A binder for this site on a cyclic nucleotide-binding domain-containing protein had to meet several kinds of chemistry within a small area. Helices and their adjoining loops presented aliphatic and aromatic side chains, with an acidic loop on one side and basic residues on the other. Covering nonpolar groups is generally favorable, whereas covering charged or polar groups strips them of water, a cost that has to be repaid with suitable partners. A ranked series of nanobody mutants was compared against this mixed surface. All structures and binding effects described here came from computation rather than measurement.

The target sequence was: MDLLEIFSDSEDLVDFPAGSVIITEGQEGDLMYVVMDGEAVISLKEKELATAGPGEIIGEMALINSEIRSATVTARTDCTLAQIDQKSFESLLRYVPDFSMHVMNVLANRLQTAYDLIE

The starting nanobody was: EVQLVESGGRLVRTGGSLRLSCAASGFTDSINVMGWFRQAPGKEREVVAAILRKSNITWHADFVKGRFTISRDNAKNTVYLQMNSLKPEDTAVYYCAALAGDPSRGGRYYDYWGQGTQVTVSS

A model of the two together, with the target as the first chain:
């Protein structure tokens, strides 16, 4: 699944300068993002859990089962993100067959990383 | 309610080209995505290509990538499927579909389908 290719012509791009907060844990949210350029850090209670670079997703949990942000996401570098709202997320799930597997793989990898931090 | 009308399906030779059209009417402002599906006899319906309305994102299935191109004309609420280098395995009924909200049914998203257009590719 090459999200950079799929989103290459997106008209819903937004920029975040380095150091800015993209997603704040505990806040309500209704968007997810694809990182088009740059690197973002995913953290919870100031502990780094994961990073997201080009082609990777952030903020998907709020669209899957809750409207509450489960982690903080901060731009480590200047970032350009493609925005995905609930309607677009549902469209991708129905009309792009591998998208759901891609989201599940991202979640599985991040869960494994979180397990490693416990140990 | 959204209504979808396909046109352009016909018999063509292997290696030929064909352009399908799908005109949408009704609550077209609520359409979030439109796409082409196909179903050959005895097979499951499968997604061929899709285009998201607001973001202009397109996706094509691997089995048609490089041969088929989805496009849209926003002014006419119409999507197209340009099919090149057609093969006998492309023979199917091609359906236009849309995912849209329906204000008369609480704004929930529903799938809307055209009646289908037959494409037949001869050996």
């Amino acid at each position: 699944m090459d999200l950079l290719e799929i989103f290459s012509d997106s008209e819903d791009l937004v920029d975040f300068p380095a150091g800015s907060v993209i997603i704040t844990e505990g806040q309500e949210g209704d968007l997810m993002y694809v990182v088009m350029d740059g690197e973002a850090v995913i953290s919870l209670k100031e502990k780094e859990l994961a990073t997201a670079g080009p082609g990777e997703i952030i903020g998907e949990m709020a669209l899957i089962n809750s409207e509450i942000r489960s982690a903080t996401v901060t731009a480590r570098t200047d970032c350009t993100l493609a925005q995905i709202d609930q309607k677009s997320f549902e469209s991708l799930l129905r009309y792009v067959p591998d998208f759901s597997m891609h989201v599940m793989n991202v979640l599985a990898n991040r869960l494994q990383t979180a397990y490693d931090l416990i140990e | 309610e959204v209504q979808l009308v396909e046109s352009g399906g016909r018999l063509v030779r292997t290696g030929g080209s064909l352009r399908l059209s799908c005109a949408a009417s009704g609550f077209t402002d609520s359409i979030n995505v439109m796409g082409w599906f196909r179903q050959a006899p005895g097979k499951e319906r499968e997604v061929v290509a899709a285009i998201l309305r607001k973001s202009n994102i397109t996706w094509h299935a691997d089995f048609v990538k490089g041969r088929f191109t989805i496009s849209r004309d926003n002014a006419k609420n119409t999507v197209y499927l340009q099919m090149n280098s057609l093969k006998p395995e492309d023979t199917a009924v091609y359906y236009c579909a849309a995912l849209a909200g329906d204000p008369s049914r609480g704004g929930r998203y529903y799938d809307y389908w055209g009646q289908g257009t037959q494409v037949t590719v001869s050996s």

In the starting model, binder residues Val33, Phe37, Ala50, Ala97 and Leu99 surrounded target Tyr95, which also formed a hydrogen bond with the backbone of binder Ala98. In CDR2, Leu52 rested on the same target helix, while Ile57 and Trp59 reached target Ile6 and its neighbors. In CDR3, Asp111 paired with target Arg94. Residues were numbered sequentially along each chain, without an antibody numbering scheme. Each mutant was made from the running best, initially the starting design, and compared with it.

Asparagine in place of Ser55, in CDR2, left predicted affinity about the same. The serine had made a backbone-to-backbone hydrogen bond with target Glu11, whereas the asparagine lay against target Asp12 and hydrogen-bonded to it. One polar contact with the acidic loop had apparently been traded for another of similar worth, and the substitution was not kept.

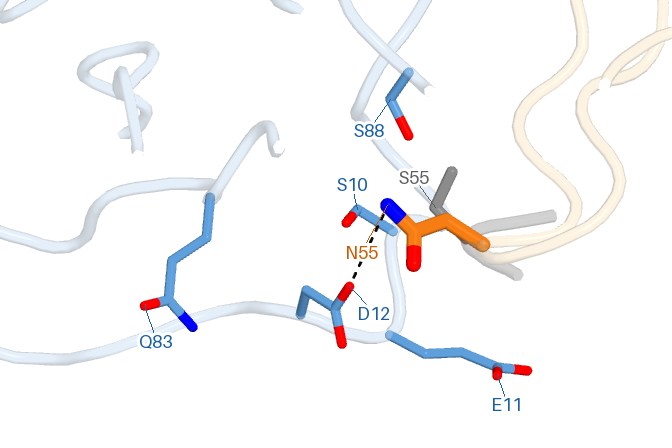
Asparagine (orange) in place of Ser55 (gray), with target Ser10, Glu11, Asp12, Gln83 and Ser88 in blue. Each close-up shows one of several predicted models, with close polar atoms joined by dashes; the text counts only contacts that most of the models share.

With serine in place of Leu52, also in CDR2, predicted affinity was far lower. The leucine had covered target Ser88, Ser91 and Leu92 along one face of their helix. The mutant could not be placed reliably on the target, so its contacts were unknown, but a small hydroxyl side chain would plausibly leave that face poorly covered. Leu52 stayed.

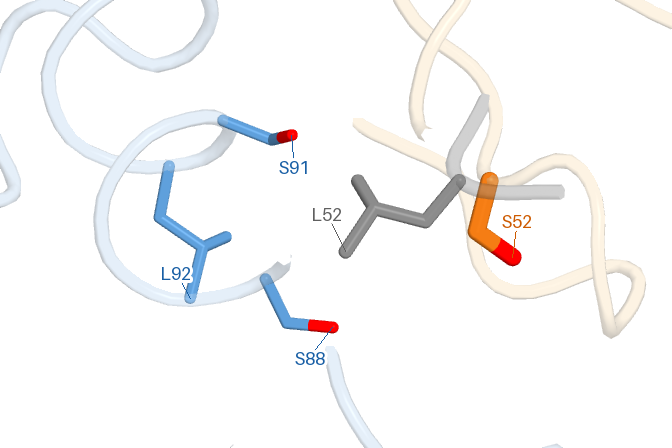
Serine in place of Leu52, laid onto the earlier design's pose beside target Ser88, Ser91 and Leu92.

A double mutant carrying methionine in place of both Trp59 in CDR2 and Ala97 in CDR3 was expected to hurt binding greatly. Trp59 had spanned target Ile6, Val96 and Pro97, and Ala97 had sat against target Tyr95. No dependable bound arrangement emerged for the mutant. A flexible chain may have been a poor replacement for the broad indole ring, or too large for the space held by alanine. The two effects could not be separated, and neither substitution was retained.

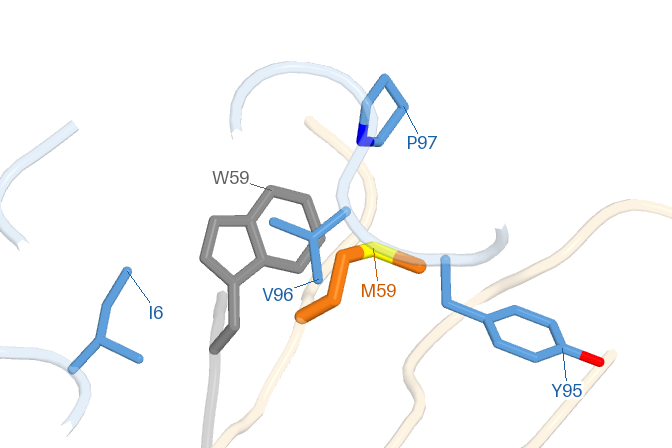
Methionine in place of Trp59, with target Ile6, Tyr95, Val96 and Pro97.

Arginine in place of Asn32 in CDR1, together with glutamate in place of Asp111 in CDR3, gave a much lower predicted affinity. Asn32 had only grazed target Lys87 and Ser91, while Asp111 had formed the salt bridge with target Arg94. The mutant's position on the target was uncertain. Arginine may have been repelled by Lys87, or the longer acid may have fitted poorly, but neither could be blamed alone. The pair was discarded.

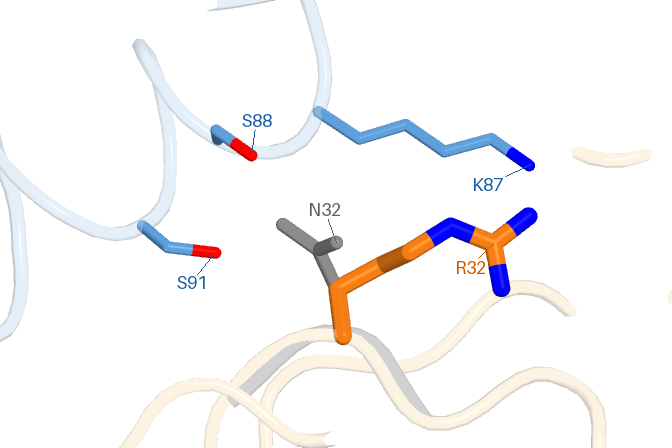
Arginine in place of Asn32, superimposed on the earlier design's pose with target Lys87, Ser88 and Ser91.

Arginine in place of Asn56, in CDR2, was expected to make little difference. Like the asparagine, it leaned on target Glu11, and no salt bridge appeared despite the complementary charges. Binder Ile57 meanwhile shifted its contact from target Ile6 to Ser10. Simply placing a positive charge near the acidic loop seemed insufficient, and Asn56 remained.

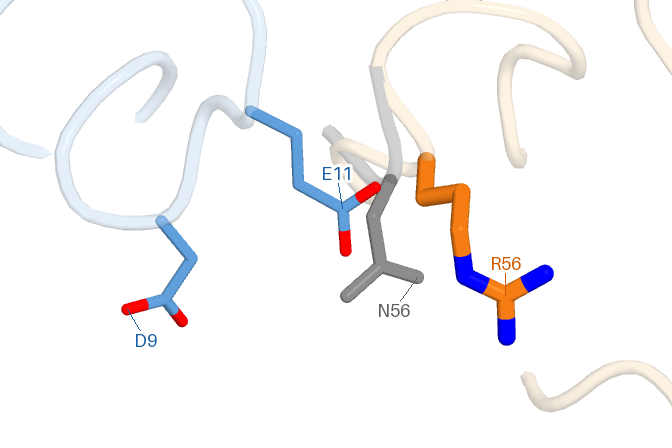
Arginine in place of Asn56, with target Asp9 and Glu11.

Aspartate in place of Leu52 lowered predicted affinity. The modelling gave no trustworthy complex in which to look for the leucine's former contacts with target Ser88, Ser91 and Leu92. Aspartate is branched much like leucine, but its carboxylate is costly to remove from water. Taken with the serine result, this suggested that the position needed a nonpolar side chain. The starting design was still the running best.

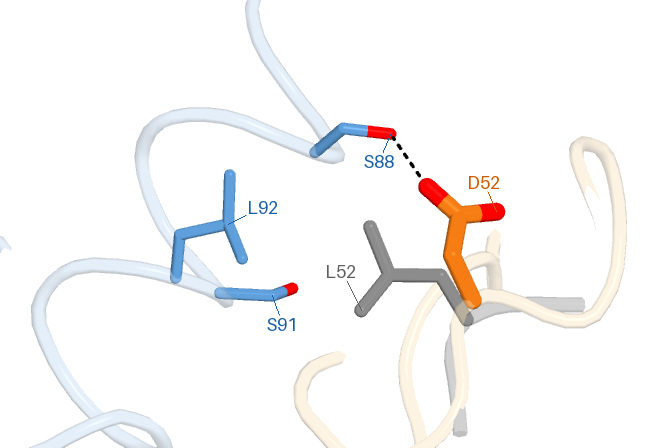
Aspartate in place of Leu52, with target Ser88, Ser91 and Leu92.

With isoleucine in place of Thr58, in CDR2, predicted affinity was far higher. The threonine had scarcely reached target Ile6, whereas the isoleucine formed a backbone-to-backbone hydrogen bond with it. Elsewhere, binder framework residue Arg72 gained a salt bridge with target Glu11. Because the new hydrogen bond used main-chain atoms, the side chain probably acted indirectly, perhaps by settling this stretch of CDR2 closer to the target. This mutant became the running best.

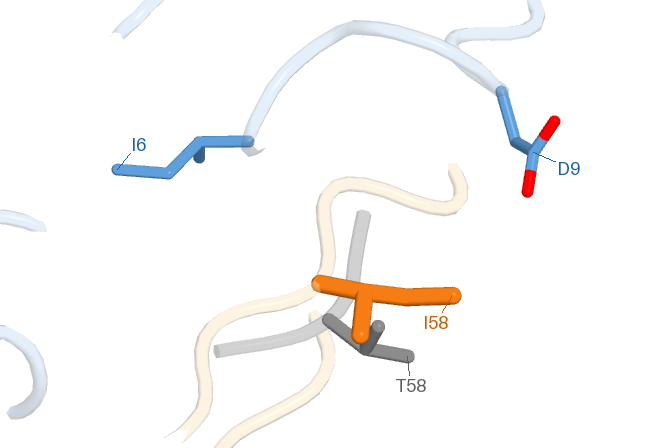
Isoleucine in place of Thr58, with target Ile6 and Asp9.

Isoleucine in place of Val33 in CDR1, combined with lysine in place of Ile58, was expected to help. Ile33 touched target Ser91 and Tyr95 as the valine had, with an extra carbon available to fill the space. Lys58 preserved the backbone bond to target Ile6 and added a salt bridge with target Asp9. Binder Asn32 lost a hydrogen bond to the backbone of target Lys87, and binder Leu52 lost contact with target Ser91. Fuller packing, the new charge pair or both may have outweighed those losses. The two substitutions were carried forward together.

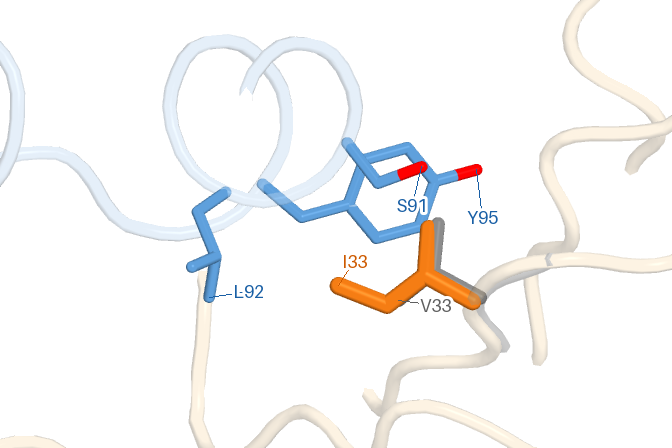
Isoleucine in place of Val33, with target Ser91, Leu92 and Tyr95.

Glycine in place of Ser30, in CDR1, had no appreciable effect on predicted affinity. Neither residue made a lasting contact with the target, consistent with a position outside the interface. The running best kept its serine.

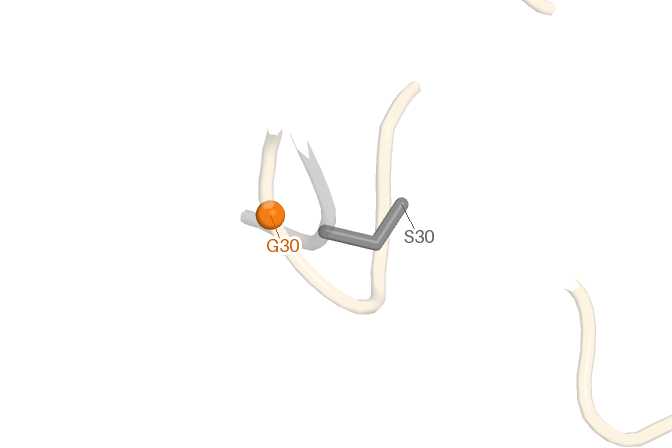
Glycine in place of Ser30, with no target residue near enough to be drawn.

For aspartate in place of Asn32, predicted binding was essentially unchanged. Both side chains rested against target Lys87 and hydrogen-bonded to target Ser91. The acid formed no salt bridge with the lysine, so it appeared to do only what the similarly shaped amide had done. It was not adopted.

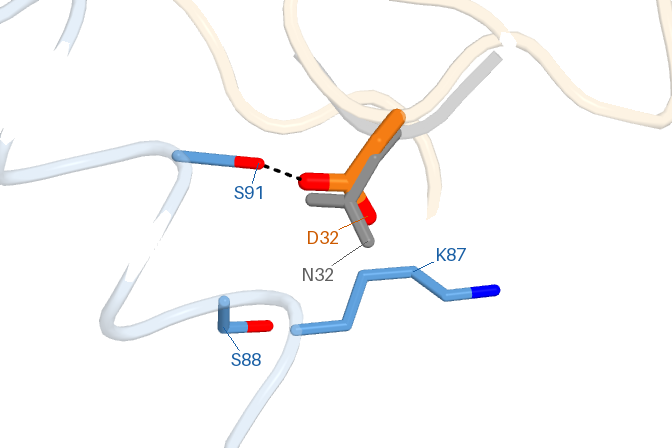
Aspartate in place of Asn32, with target Lys87, Ser88 and Ser91.

Leucine in place of Ile33, paired with arginine in place of Lys58, was expected to hurt. Leu33 still contacted target Ser91 and Tyr95, and Arg58 still paired with target Asp9, but the backbone bond to target Ile6 was gone. Binder Asn32 regained its bond to the backbone of target Lys87, and binder Asp111 came to rest on target Tyr95. The missing Ile6 bond was a plausible cause of the decline, although the different branching of leucine could also have mattered. Ile33 and Lys58 were retained.

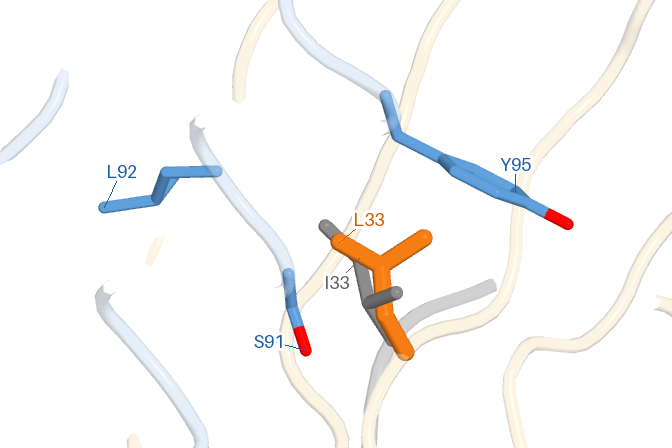
Leucine in place of Ile33, with target Ser91, Leu92 and Tyr95.

Glutamine in place of Tyr109, in CDR3, left predicted affinity roughly where it had been. The tyrosine's packing against target Lys87 gave way to a hydrogen bond with target Glu90. Binder Ile57 also picked up a contact with target Ser10, while binder Asn32 lost its bond to target Ser91. These exchanges seemed to balance, and the running best did not change.

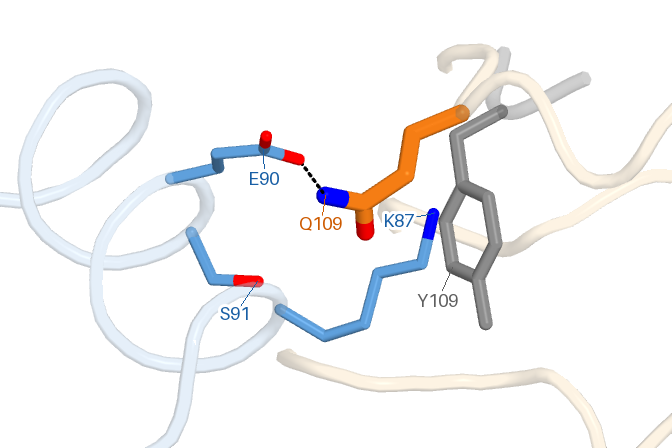
Glutamine in place of Tyr109, with target Lys87, Glu90 and Ser91.

Alanine in place of Ile57, in CDR2, raised predicted affinity. The alanine lay against target Ile6 and Phe7 just as the isoleucine had, so the contacts did not explain the gain. One possibility was that a methyl group fitted more comfortably beside the close backbone pairing at binder position 58. Ala57 joined Ile33 and Lys58 in the running best.

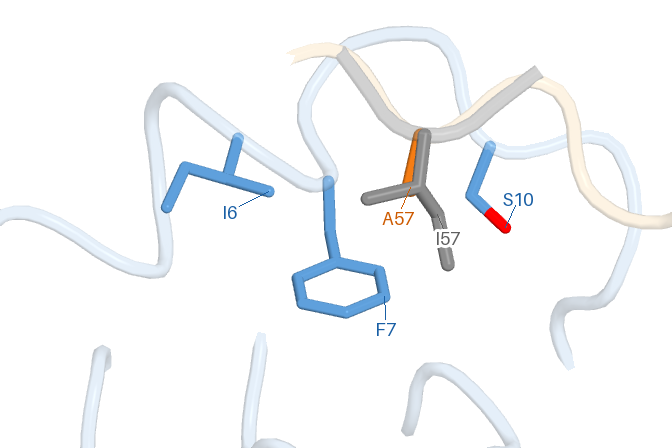
Alanine in place of Ile57, with target Ile6, Phe7 and Ser10.

Serine in place of Asp111 was expected neither to help nor to hurt. The aspartate had made a salt bridge with target Arg94 and a hydrogen bond with target Tyr95, whereas the serine only brushed those residues. The interactions may have repaid little more than the cost of desolvating the charged groups. Asp111 was kept, although it appeared dispensable.

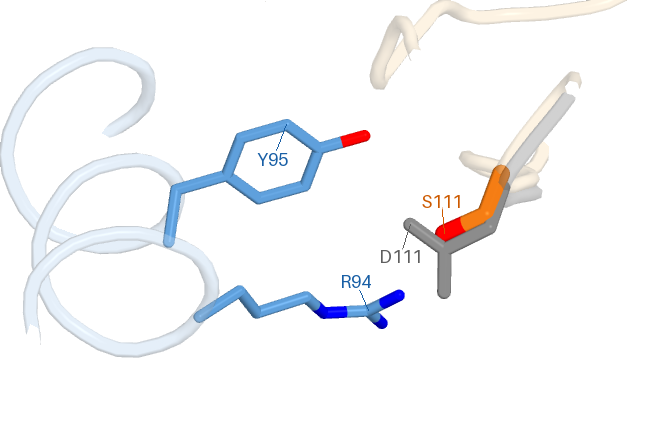
Serine in place of Asp111, with target Arg94 and Tyr95.

Tryptophan in place of Tyr109 gave a predicted affinity similar to that of the running best. The tyrosine had both packed against and hydrogen-bonded to target Lys87. The larger ring gave up that bond but extended across target Lys87 and Glu90. As with glutamine, the result pointed to a tolerant position beside long, flexible target side chains, and Tyr109 remained.

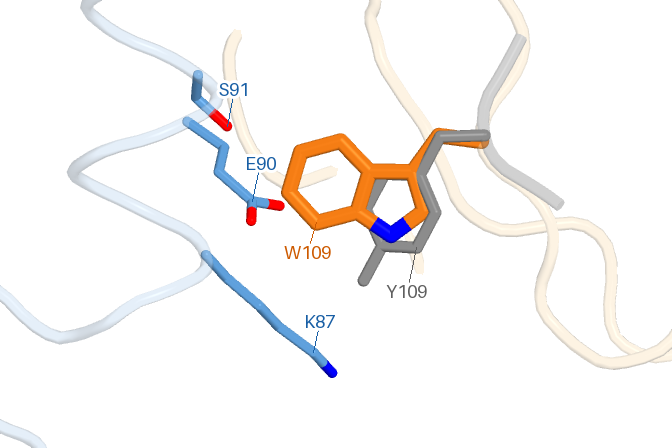
Tryptophan in place of Tyr109, with target Lys87, Glu90 and Ser91.

When serine in place of Gly35, in CDR1, accompanied tyrosine in place of Leu52, predicted affinity fell steeply. Ser35 pressed on target Tyr95, which the glycine had hardly touched, and binder Phe37 lost its contact with that residue. Tyr52 kept the leucine's contacts with target Ser88 and Leu92, reached Ser91 and hydrogen-bonded to the Ser88 backbone. Added bulk at either position may have disturbed the fit around Tyr95 despite these new contacts. Both substitutions were dropped.

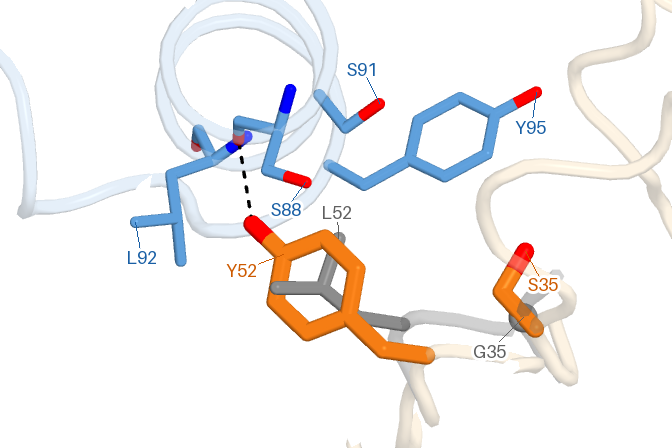
Tyrosine in place of Leu52 and serine in place of Gly35, with target Ser88, Ser91, Leu92 and Tyr95.

Leucine in place of Asn32, with tyrosine in place of Lys58, was expected to hurt severely. Leu32 lay against target Lys87, as the asparagine had. Tyr58 maintained the backbone bond to target Ile6, but replaced the salt bridge with packing on target Asp9 and hydrogen bonds to target Ser8 and Asp9. Loss of the charge pair, the bulk of the ring or a nonpolar residue in the polar surroundings of position 32 could each have contributed. The mutant was set aside.

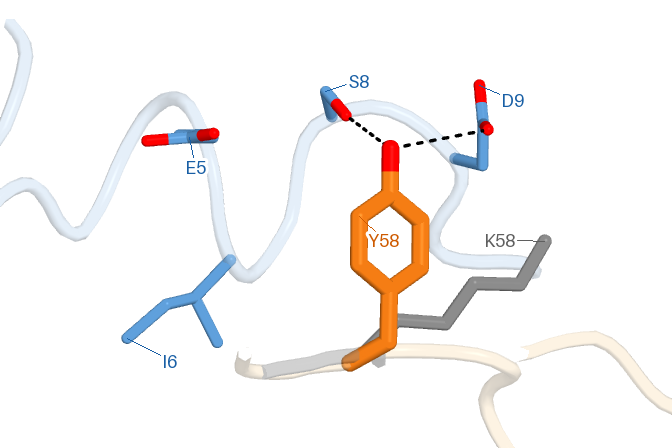
Tyrosine in place of Lys58, with target Glu5, Ile6, Ser8 and Asp9.

The best design overall therefore carried isoleucine in place of Val33, alanine in place of Ile57 and lysine in place of Thr58. Its predicted affinity was far higher than that of the starting nanobody, and its interface was modelled with confidence.

Its sequence was: EVQLVESGGRLVRTGGSLRLSCAASGFTDSINIMGWFRQAPGKEREVVAAILRKSNAKWHADFVKGRFTISRDNAKNTVYLQMNSLKPEDTAVYYCAALAGDPSRGGRYYDYWGQGTQVTVSS

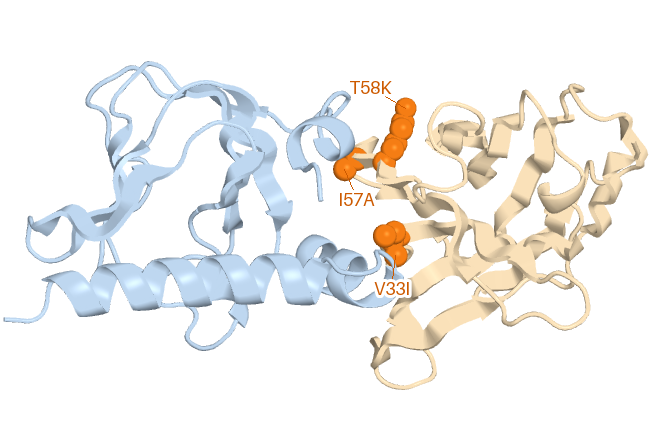
The whole final complex, with the target in pale blue, the binder in pale orange and the side chains that differ from the start as orange spheres.

Taken together, the predictions favored a closely fitted nonpolar center. Binder Ile33, Phe37, Ala97 and Leu99 enclosed target Tyr95, with hydrogen bonds from the backbones of binder Ala98 and Leu99. Binder Leu52 covered target Ser88 and Leu92, and binder Trp59 spanned target Ile6, Val96 and Pro97. The case for an aliphatic residue at position 52 was the most direct, since the preferences for isoleucine at 33, glycine at 35, tryptophan at 59 and alanine at 97 rested on double mutants.

Near the acidic loop, the predictions favored a small side chain at binder position 57 and a residue at 58 that allowed backbone pairing with target Ile6. Lysine did so in the best design while also reaching target Asp9. Binder Lys54, Lys65 and Arg72 formed further salt bridges with target Asp85, Glu5 and Glu11, respectively, although these positions were never varied. Binder positions 30, 32, 55, 56, 109 and 111 tolerated the single substitutions tried without any predicted gain. The changes to avoid, on this computed evidence, were small polar or acidic residues at 52 and, less certainly, added bulk at 35 or 97, loss of the ring at 59, arginine or leucine at 32, and arginine or tyrosine at 58.